Designing a nanobody against Ribonuclease D

The target is Ribonuclease D from Hyphomicrobiales: MRRGVDRDPATLPKLDKPRGNGNTGATVELLKVLLRMTSEKHAVASKVIATVDDLEQIAADDEADVAAMHGWRRELFGESALALKHGKLALAIEKGRVIGTERK

The starting nanobody, numbered sequentially along its chain: QVQLQESGGGLVQAGGSLRLSCAASGRAYSYNNMGWFRQAPGTEREFVAAIKLLFLLRYYADSVKGRFTISIDKAKNTVYLQMNSLKPEDTAVYYCAAFRGSSLRPRYAYWGQGTQVTVSS

This is the structural model for those sequences.
Amino acid sequence: MRRGVDRDPATLPKLDKPRGNGNTGATVELLKVLLRMTSEKHAVASKVIATVDDLEQIAADDEADVAAMHGWRRELFGESALALKHGKLALAIEKGRVIGTERK
Amino acid sequence: QVQLQESGGGLVQAGGSLRLSCAASGRAYSYNNMGWFRQAPGTEREFVAAIKLLFLLRYYADSVKGRFTISIDKAKNTVYLQMNSLKPEDTAVYYCAAFRGSSLRPRYAYWGQGTQVTVSS
Repeated sequence: MRRGVDRDPATLPKLDKPRGNGNTGATVELLKVLLRMTSEKHAVASKVIATVDDLEQIAADDEADVAAMHGWRRELFGESALALKHGKLALAIEKGRVIGTERK
Repeated sequence: QVQLQESGGGLVQAGGSLRLSCAASGRAYSYNNMGWFRQAPGTEREFVAAIKLLFLLRYYADSVKGRFTISIDKAKNTVYLQMNSLKPEDTAVYYCAAFRGSSLRPRYAYWGQGTQVTVSS
């Protein structure tokens, strides 16, 4: 380890390692947009449907065992989240509004 | 409350086409999904195709992908199944459904009466 100037690496803040999925950043941001759209369309508070931690786990694993992937949450959000994650659903802006559309 | 009426079934030769229609009444569109299932004698009812209504996402069983197309005309409250390149194994009673649950696995469903599709060799 060439920790730059001596012993400072032990005292400098460091970014934590990503949680074991390796590829969550932009995907999670798209999932957050979808969650907001779902929340608004169904008048259900976002946090009741999914937490950011749920979204991170979904981004990493299609079989994530989180509340958002079961029951009514899956019906409202989780199934669409998988569709977005795998490119079946795309998000776009149309006439000033964010919309979802099936990608061909 | 929810009434579904299928039409368009019949006898067709292998390689032929049929278009099924499902006229929906009541509050069918308050459900997550509209779709088609089929059942041949001695088998369980199986998924064919569905539209998830939130974003009009279409899902198909692997056995029909590329041959069948589901579509919807909201103005007429009608769901269609265009069936092309029909094979004898597509022979079944086809049921329209309005249902909750995942697009592939219904949790609650209202079913139509069914329409027979018979594909001869």

All structures and binding effects described here are computed predictions, not experimental observations.

Is the G101Y mutant a better binder than the starting design?

Result: No, it is predicted to be poorer. G101, in the binder's CDR3 loop, only grazes the target's E75, and with tyrosine there the complex cannot be modelled with confidence. The loop may lack room for a ring, or may need glycine's flexibility. The starting sequence remains the working design, the best so far.

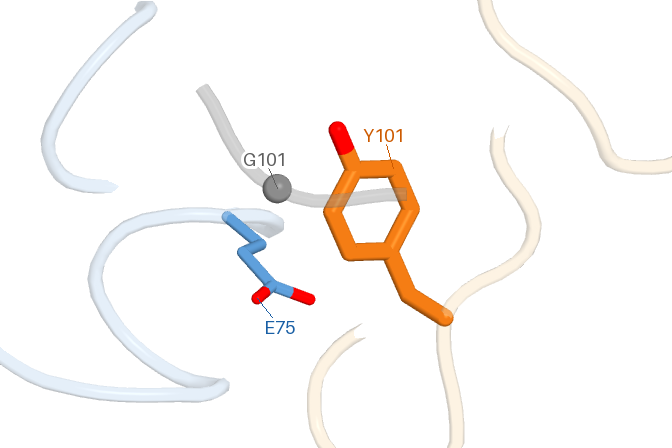
G101Y near the target's E75, with the mutant laid onto the earlier pose, the old side chain gray, the new one orange and the target blue. Only one of the repeated predictions is pictured each time, with dashes for its possible hydrogen bonds; a bond that most other predictions lack is treated as absent in the text.

Is Y59E, in CDR2, likely to harm binding?

Result: Yes, predicted binding is far worse. The binder's Y59 rests against the target's K88, whereas the mutant finds no reliable pose. Glutamate might seem a natural partner for lysine, but it gives up the ring's broad packing surface and brings negative charge near the target's E79. Either could matter, and tyrosine stays.

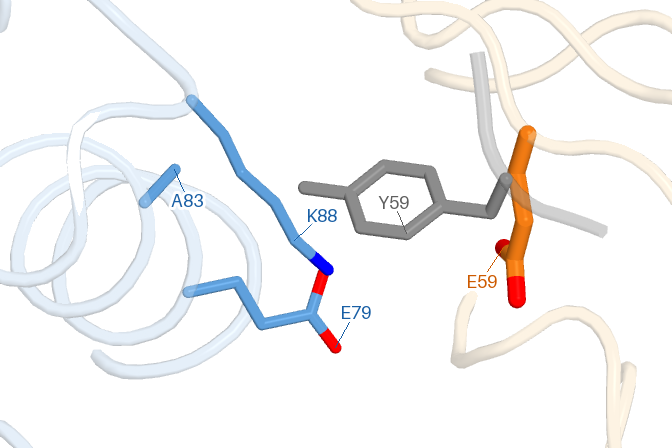
Y59E with the target's E79, A83 and K88.

Before S102T goes on an order sheet, does it hurt binding?

Result: No, it is predicted to help. Serine at this CDR3 position merely brushes the target's E79, while threonine packs against the target's R74. Threonine keeps the hydroxyl and adds a methyl group, which plausibly supplies surface for the long arginine side chain to lie against. S102T enters the working design.

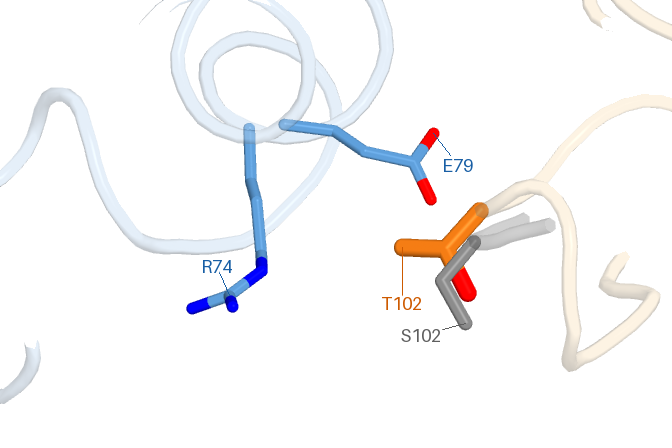
S102T with the target's R74 and E79.

Does the neighboring mutation S103V make a better binder than the working design?

Result: No, a far poorer one in the prediction. The binder's S103 hydrogen-bonds to the target's E79 through both backbone and side chain. Valine has no hydroxyl, and in a shifted pose it packs and makes a backbone hydrogen bond with the target's E75 instead.

The binder's K52 trades its salt bridge to E79 and its bond to the E75 backbone for packing and a salt bridge with E75. The binder's N32 meets the target's H42, and its L57 leaves the target's L89. These new contacts apparently do not make up for the lost grip on E79, so serine stays.

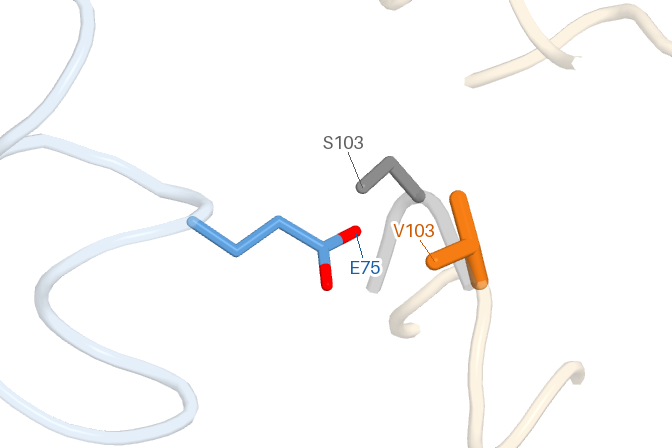
S103V near the target's E75, with the old binder laid onto the new pose.

Should we expect G101H to be harmful?

Result: Yes, modelled binding is worse. Histidine makes no more contact with the target's E75 than glycine does, and the pose moves. The binder's S103 loses both hydrogen bonds to the target's E79, and its R107 loses a salt bridge to E75. A residue with little contact of its own can evidently influence how its neighbors sit. Glycine is kept.

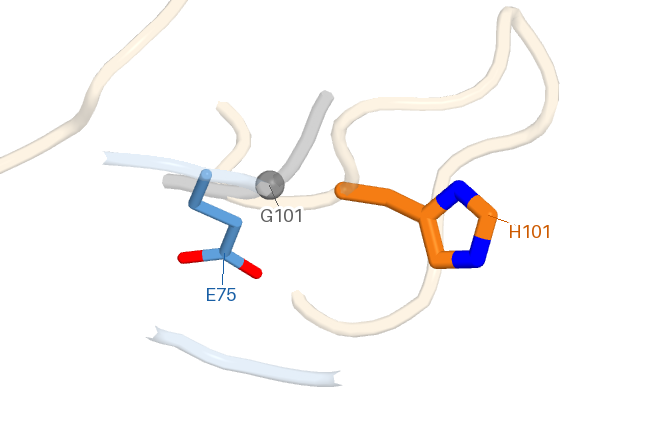
G101H beside the target's E75.

Suppose we order K52N, in CDR2. Does binding suffer?

Result: Yes, the prediction is that it suffers badly. The binder's K52 forms a salt bridge with the target's E79 and a hydrogen bond to the backbone of E75. With asparagine, no dependable pose emerges. Being shorter and uncharged, it probably cannot serve this acidic stretch of helix as lysine does. K52 remains.

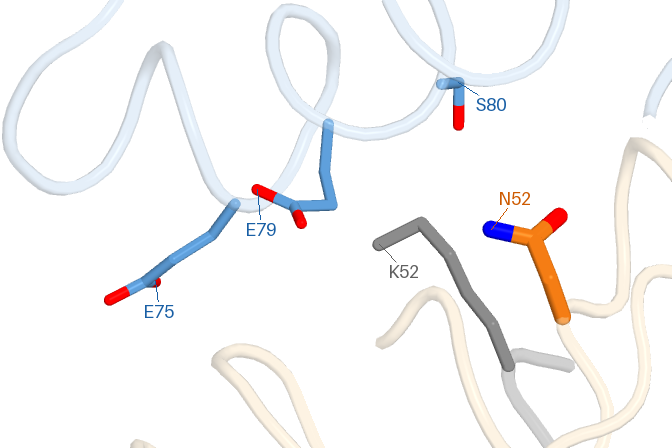
K52N with the target's E75, E79 and S80.

Is the T102G mutant an improvement on the working design?

Result: No, it is computed to bind less well. The binder's threonine packs on the target's R74, but glycine has no side chain to offer and only skims the target's E79. This supports the idea that the R74 contact is useful, although a looser loop could also contribute. Threonine is retained.

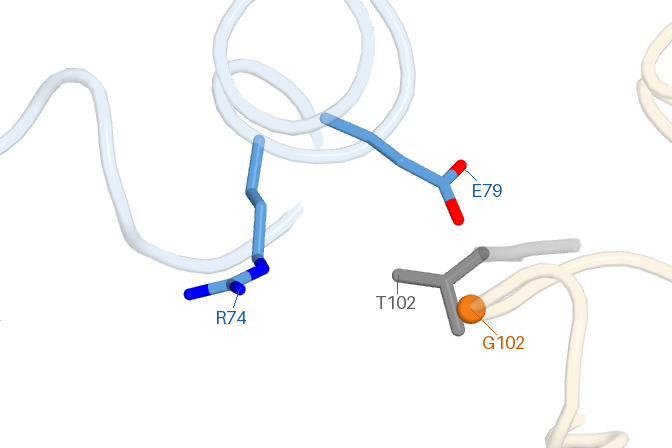
T102G with the target's R74 and E79.

Is G101P likely to damage binding?

Result: Yes, a large loss is predicted. Glycine's faint touch on the target's E75 gives way to a complex with no trustworthy pose. Proline restricts the backbone where glycine allows it the most freedom, so CDR3 may be unable to take the shape it needs. The working design is unchanged.

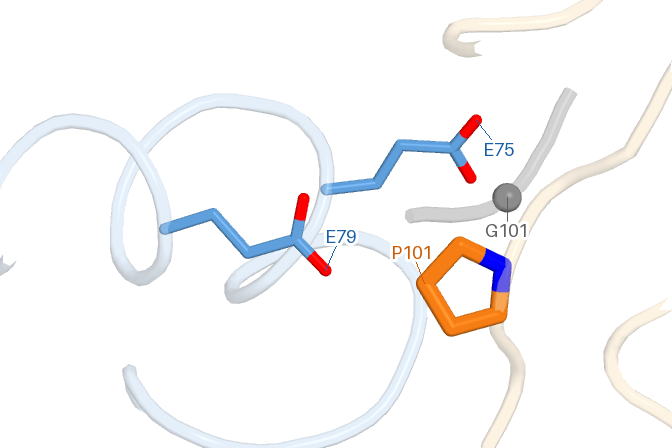
G101P with the target's E75 and E79.

If L54F, in CDR2, goes on the order sheet, does it cost us binding?

Result: No, it improves predicted binding. The binder's leucine packs only on the target's K41, while phenylalanine reaches M37, T38 and K41 along the same helix. The larger, flat side chain probably covers more nonpolar surface, including the hydrocarbon stem of the lysine. L54F is carried forward alongside S102T.

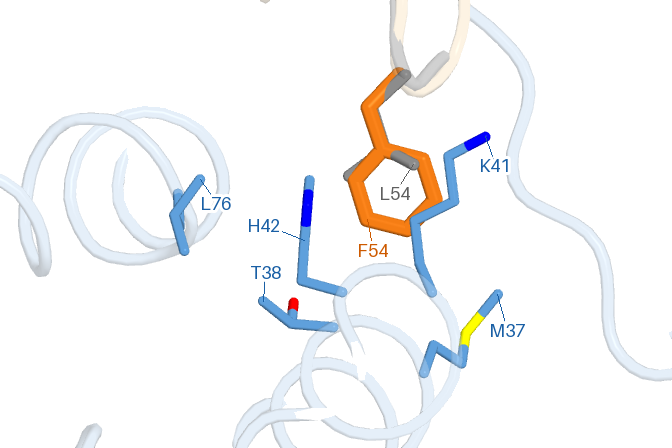
L54F with the target's M37, T38, K41, H42 and L76.

Does Y29D, in CDR1, give a better binder than the working design?

Result: No, the two are predicted to be on par. Neither tyrosine nor aspartate holds a steady contact with the target, which is presumably why so large a change in size and charge matters so little. The mutation is not adopted.

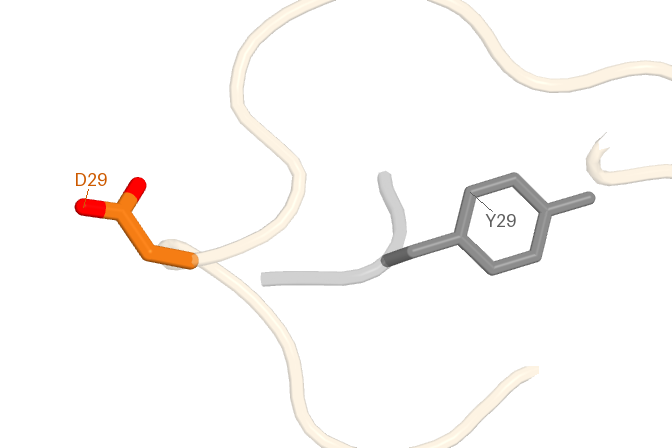
Y29D, with the old binder laid onto the new pose and no target residue close enough to draw.

With F54 now in place, is S103V likely to be harmful?

Result: Yes, predicted binding is worse. This time the binder's valine keeps the backbone hydrogen bond to the target's E79 and packs against that residue, but the side-chain hydrogen bond is gone. The binder's T102 gains packing on E79, while its Y59 loses a contact it had there. In both backgrounds, nonpolar contact seems a poor substitute for a hydroxyl bonded to the carboxylate. S103 stays.

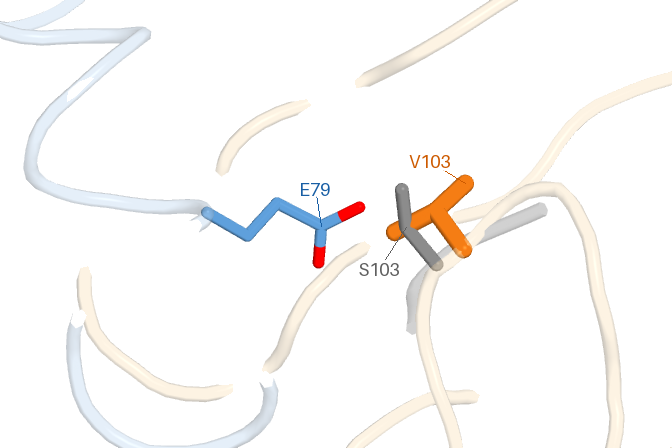
S103V beside the target's E79.

Before we order L104S, in CDR3, does it hurt binding?

Result: No, it is expected to help. The binder's leucine has only a glancing contact with the target's E79, and serine has no persistent contact at all, so the contacts do not explain the gain. Perhaps a small polar residue suits this part of the loop better than a poorly buried hydrophobic one. L104S joins the working design.

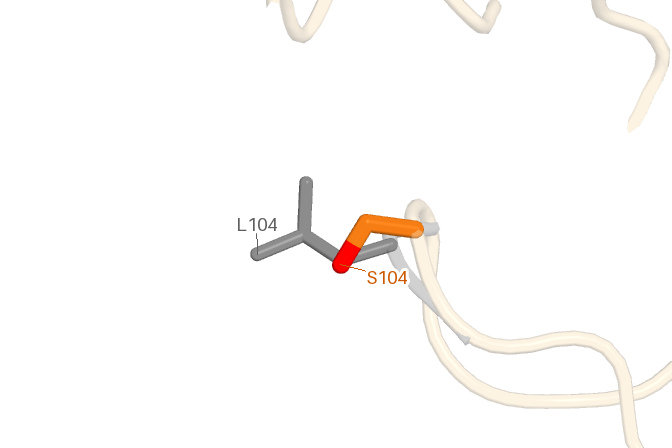
L104S, with no target residue close enough to draw.

Is the R58T mutant, changed in CDR2, a better binder than the working design?

Result: No, the prediction puts them about level. The binder's R58 makes backbone hydrogen bonds to the target's K88 and E102, and also packs and forms a salt bridge with E102. Threonine preserves both backbone bonds and offers E102 a hydrogen bond in place of the other contacts. The salt bridge therefore looks replaceable, at least by another polar contact. With no gain, arginine is kept.

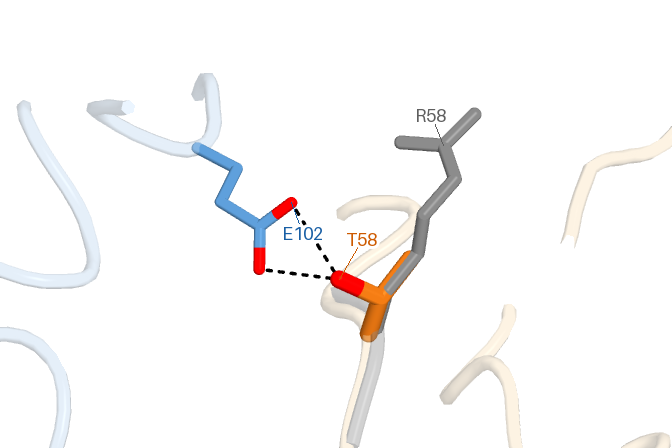
R58T beside the target's E102.

Is G101S likely to be harmful?

Result: Yes, modelled binding is far worse. Serine grazes the target's E75 just as glycine does, yet the binder's T102 comes off the target's R74 and its S103 loses both hydrogen bonds to E79. Since small serine fares badly along with tyrosine, histidine and proline, bulk alone is an unlikely explanation. The loop probably needs a backbone shape, or a tight fit, that only glycine allows. G101 stays.

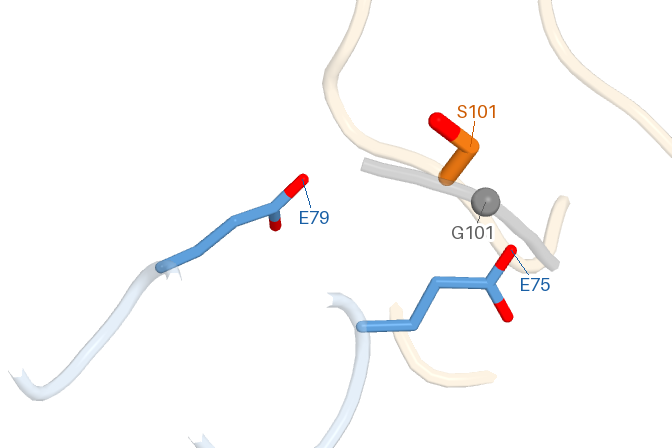
G101S with the target's E75 and E79.

Would ordering T102S, a return to the original residue, hurt binding?

Result: Yes, binding is predicted to weaken. The binder's packing on the target's R74 disappears, leaving serine in light contact with E75 and E79. Serine and threonine share a hydroxyl, so the comparison points to threonine's methyl group as the useful feature. T102 is kept.

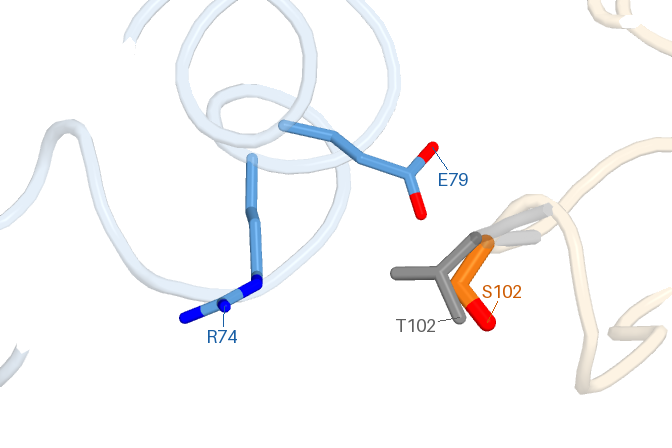
T102S with the target's R74 and E79.

Does L56Y, in CDR2, make a better binder than the working design?

Result: No, predicted binding is about the same. Leucine and tyrosine alike make only marginal contact with the target's E102. The ring seems to find no additional surface to cover, and leucine stays.

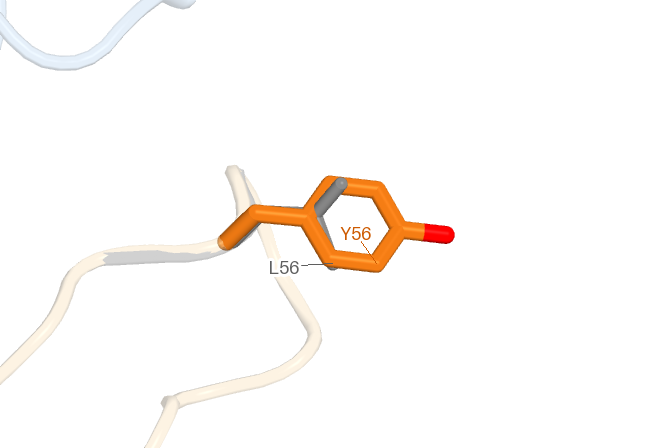
L56Y, with no target residue close enough to draw.

The best design overall carries L54F, S102T and L104S. It is predicted to bind far better than the starting nanobody, and its interface is modelled with confidence.

Its sequence is: QVQLQESGGGLVQAGGSLRLSCAASGRAYSYNNMGWFRQAPGTEREFVAAIKLFFLLRYYADSVKGRFTISIDKAKNTVYLQMNSLKPEDTAVYYCAAFRGTSSRPRYAYWGQGTQVTVSS

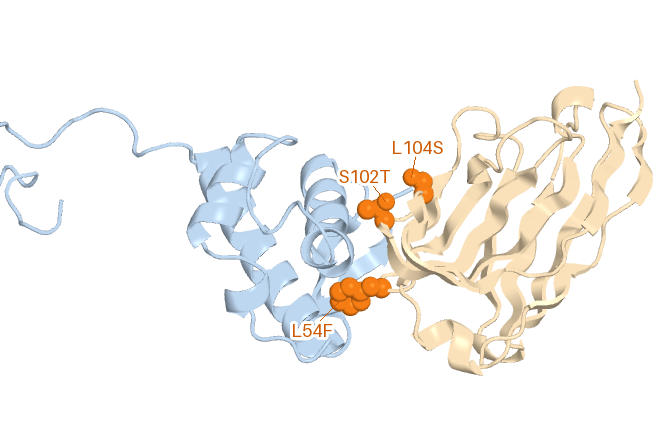
The final complex, with the target pale blue, the binder pale orange and the side chains that differ from the start shown as orange spheres.

What, then, does this target want from a binder? At the target's acidic pair E75 and E79, the predictions favor positive charges and hydrogen-bond donors. The binder's K52 bonds to the E75 backbone and pairs with E79, S103 holds E79 through backbone and hydroxyl, and R107 pairs with E75. Close by, they favor glycine at binder position 101, threonine at 102 to pack on the target's R74, and serine over leucine at 104.

On the target's nonpolar surface, the models favor broad hydrophobic side chains from CDR2. The binder's F54 covers M37, T38 and K41, F55 covers L34, M37, L89 and G100, L57 lies on L89 and E102, and Y59 lies on E79 and K88. Binder position 58 contributes backbone bonds to K88 and E102, with either arginine or threonine serving. F55, L57 and R107 were never mutated, so their roles rest on modelled contacts alone.

The predictions argue against replacing the binder's G101, giving up the lysine at 52 or the hydroxyl at 103, shrinking T102, or putting an acid at 59. The mutations tried at binder positions 29 and 56, which have little or no contact with the target, make no appreciable difference to predicted binding.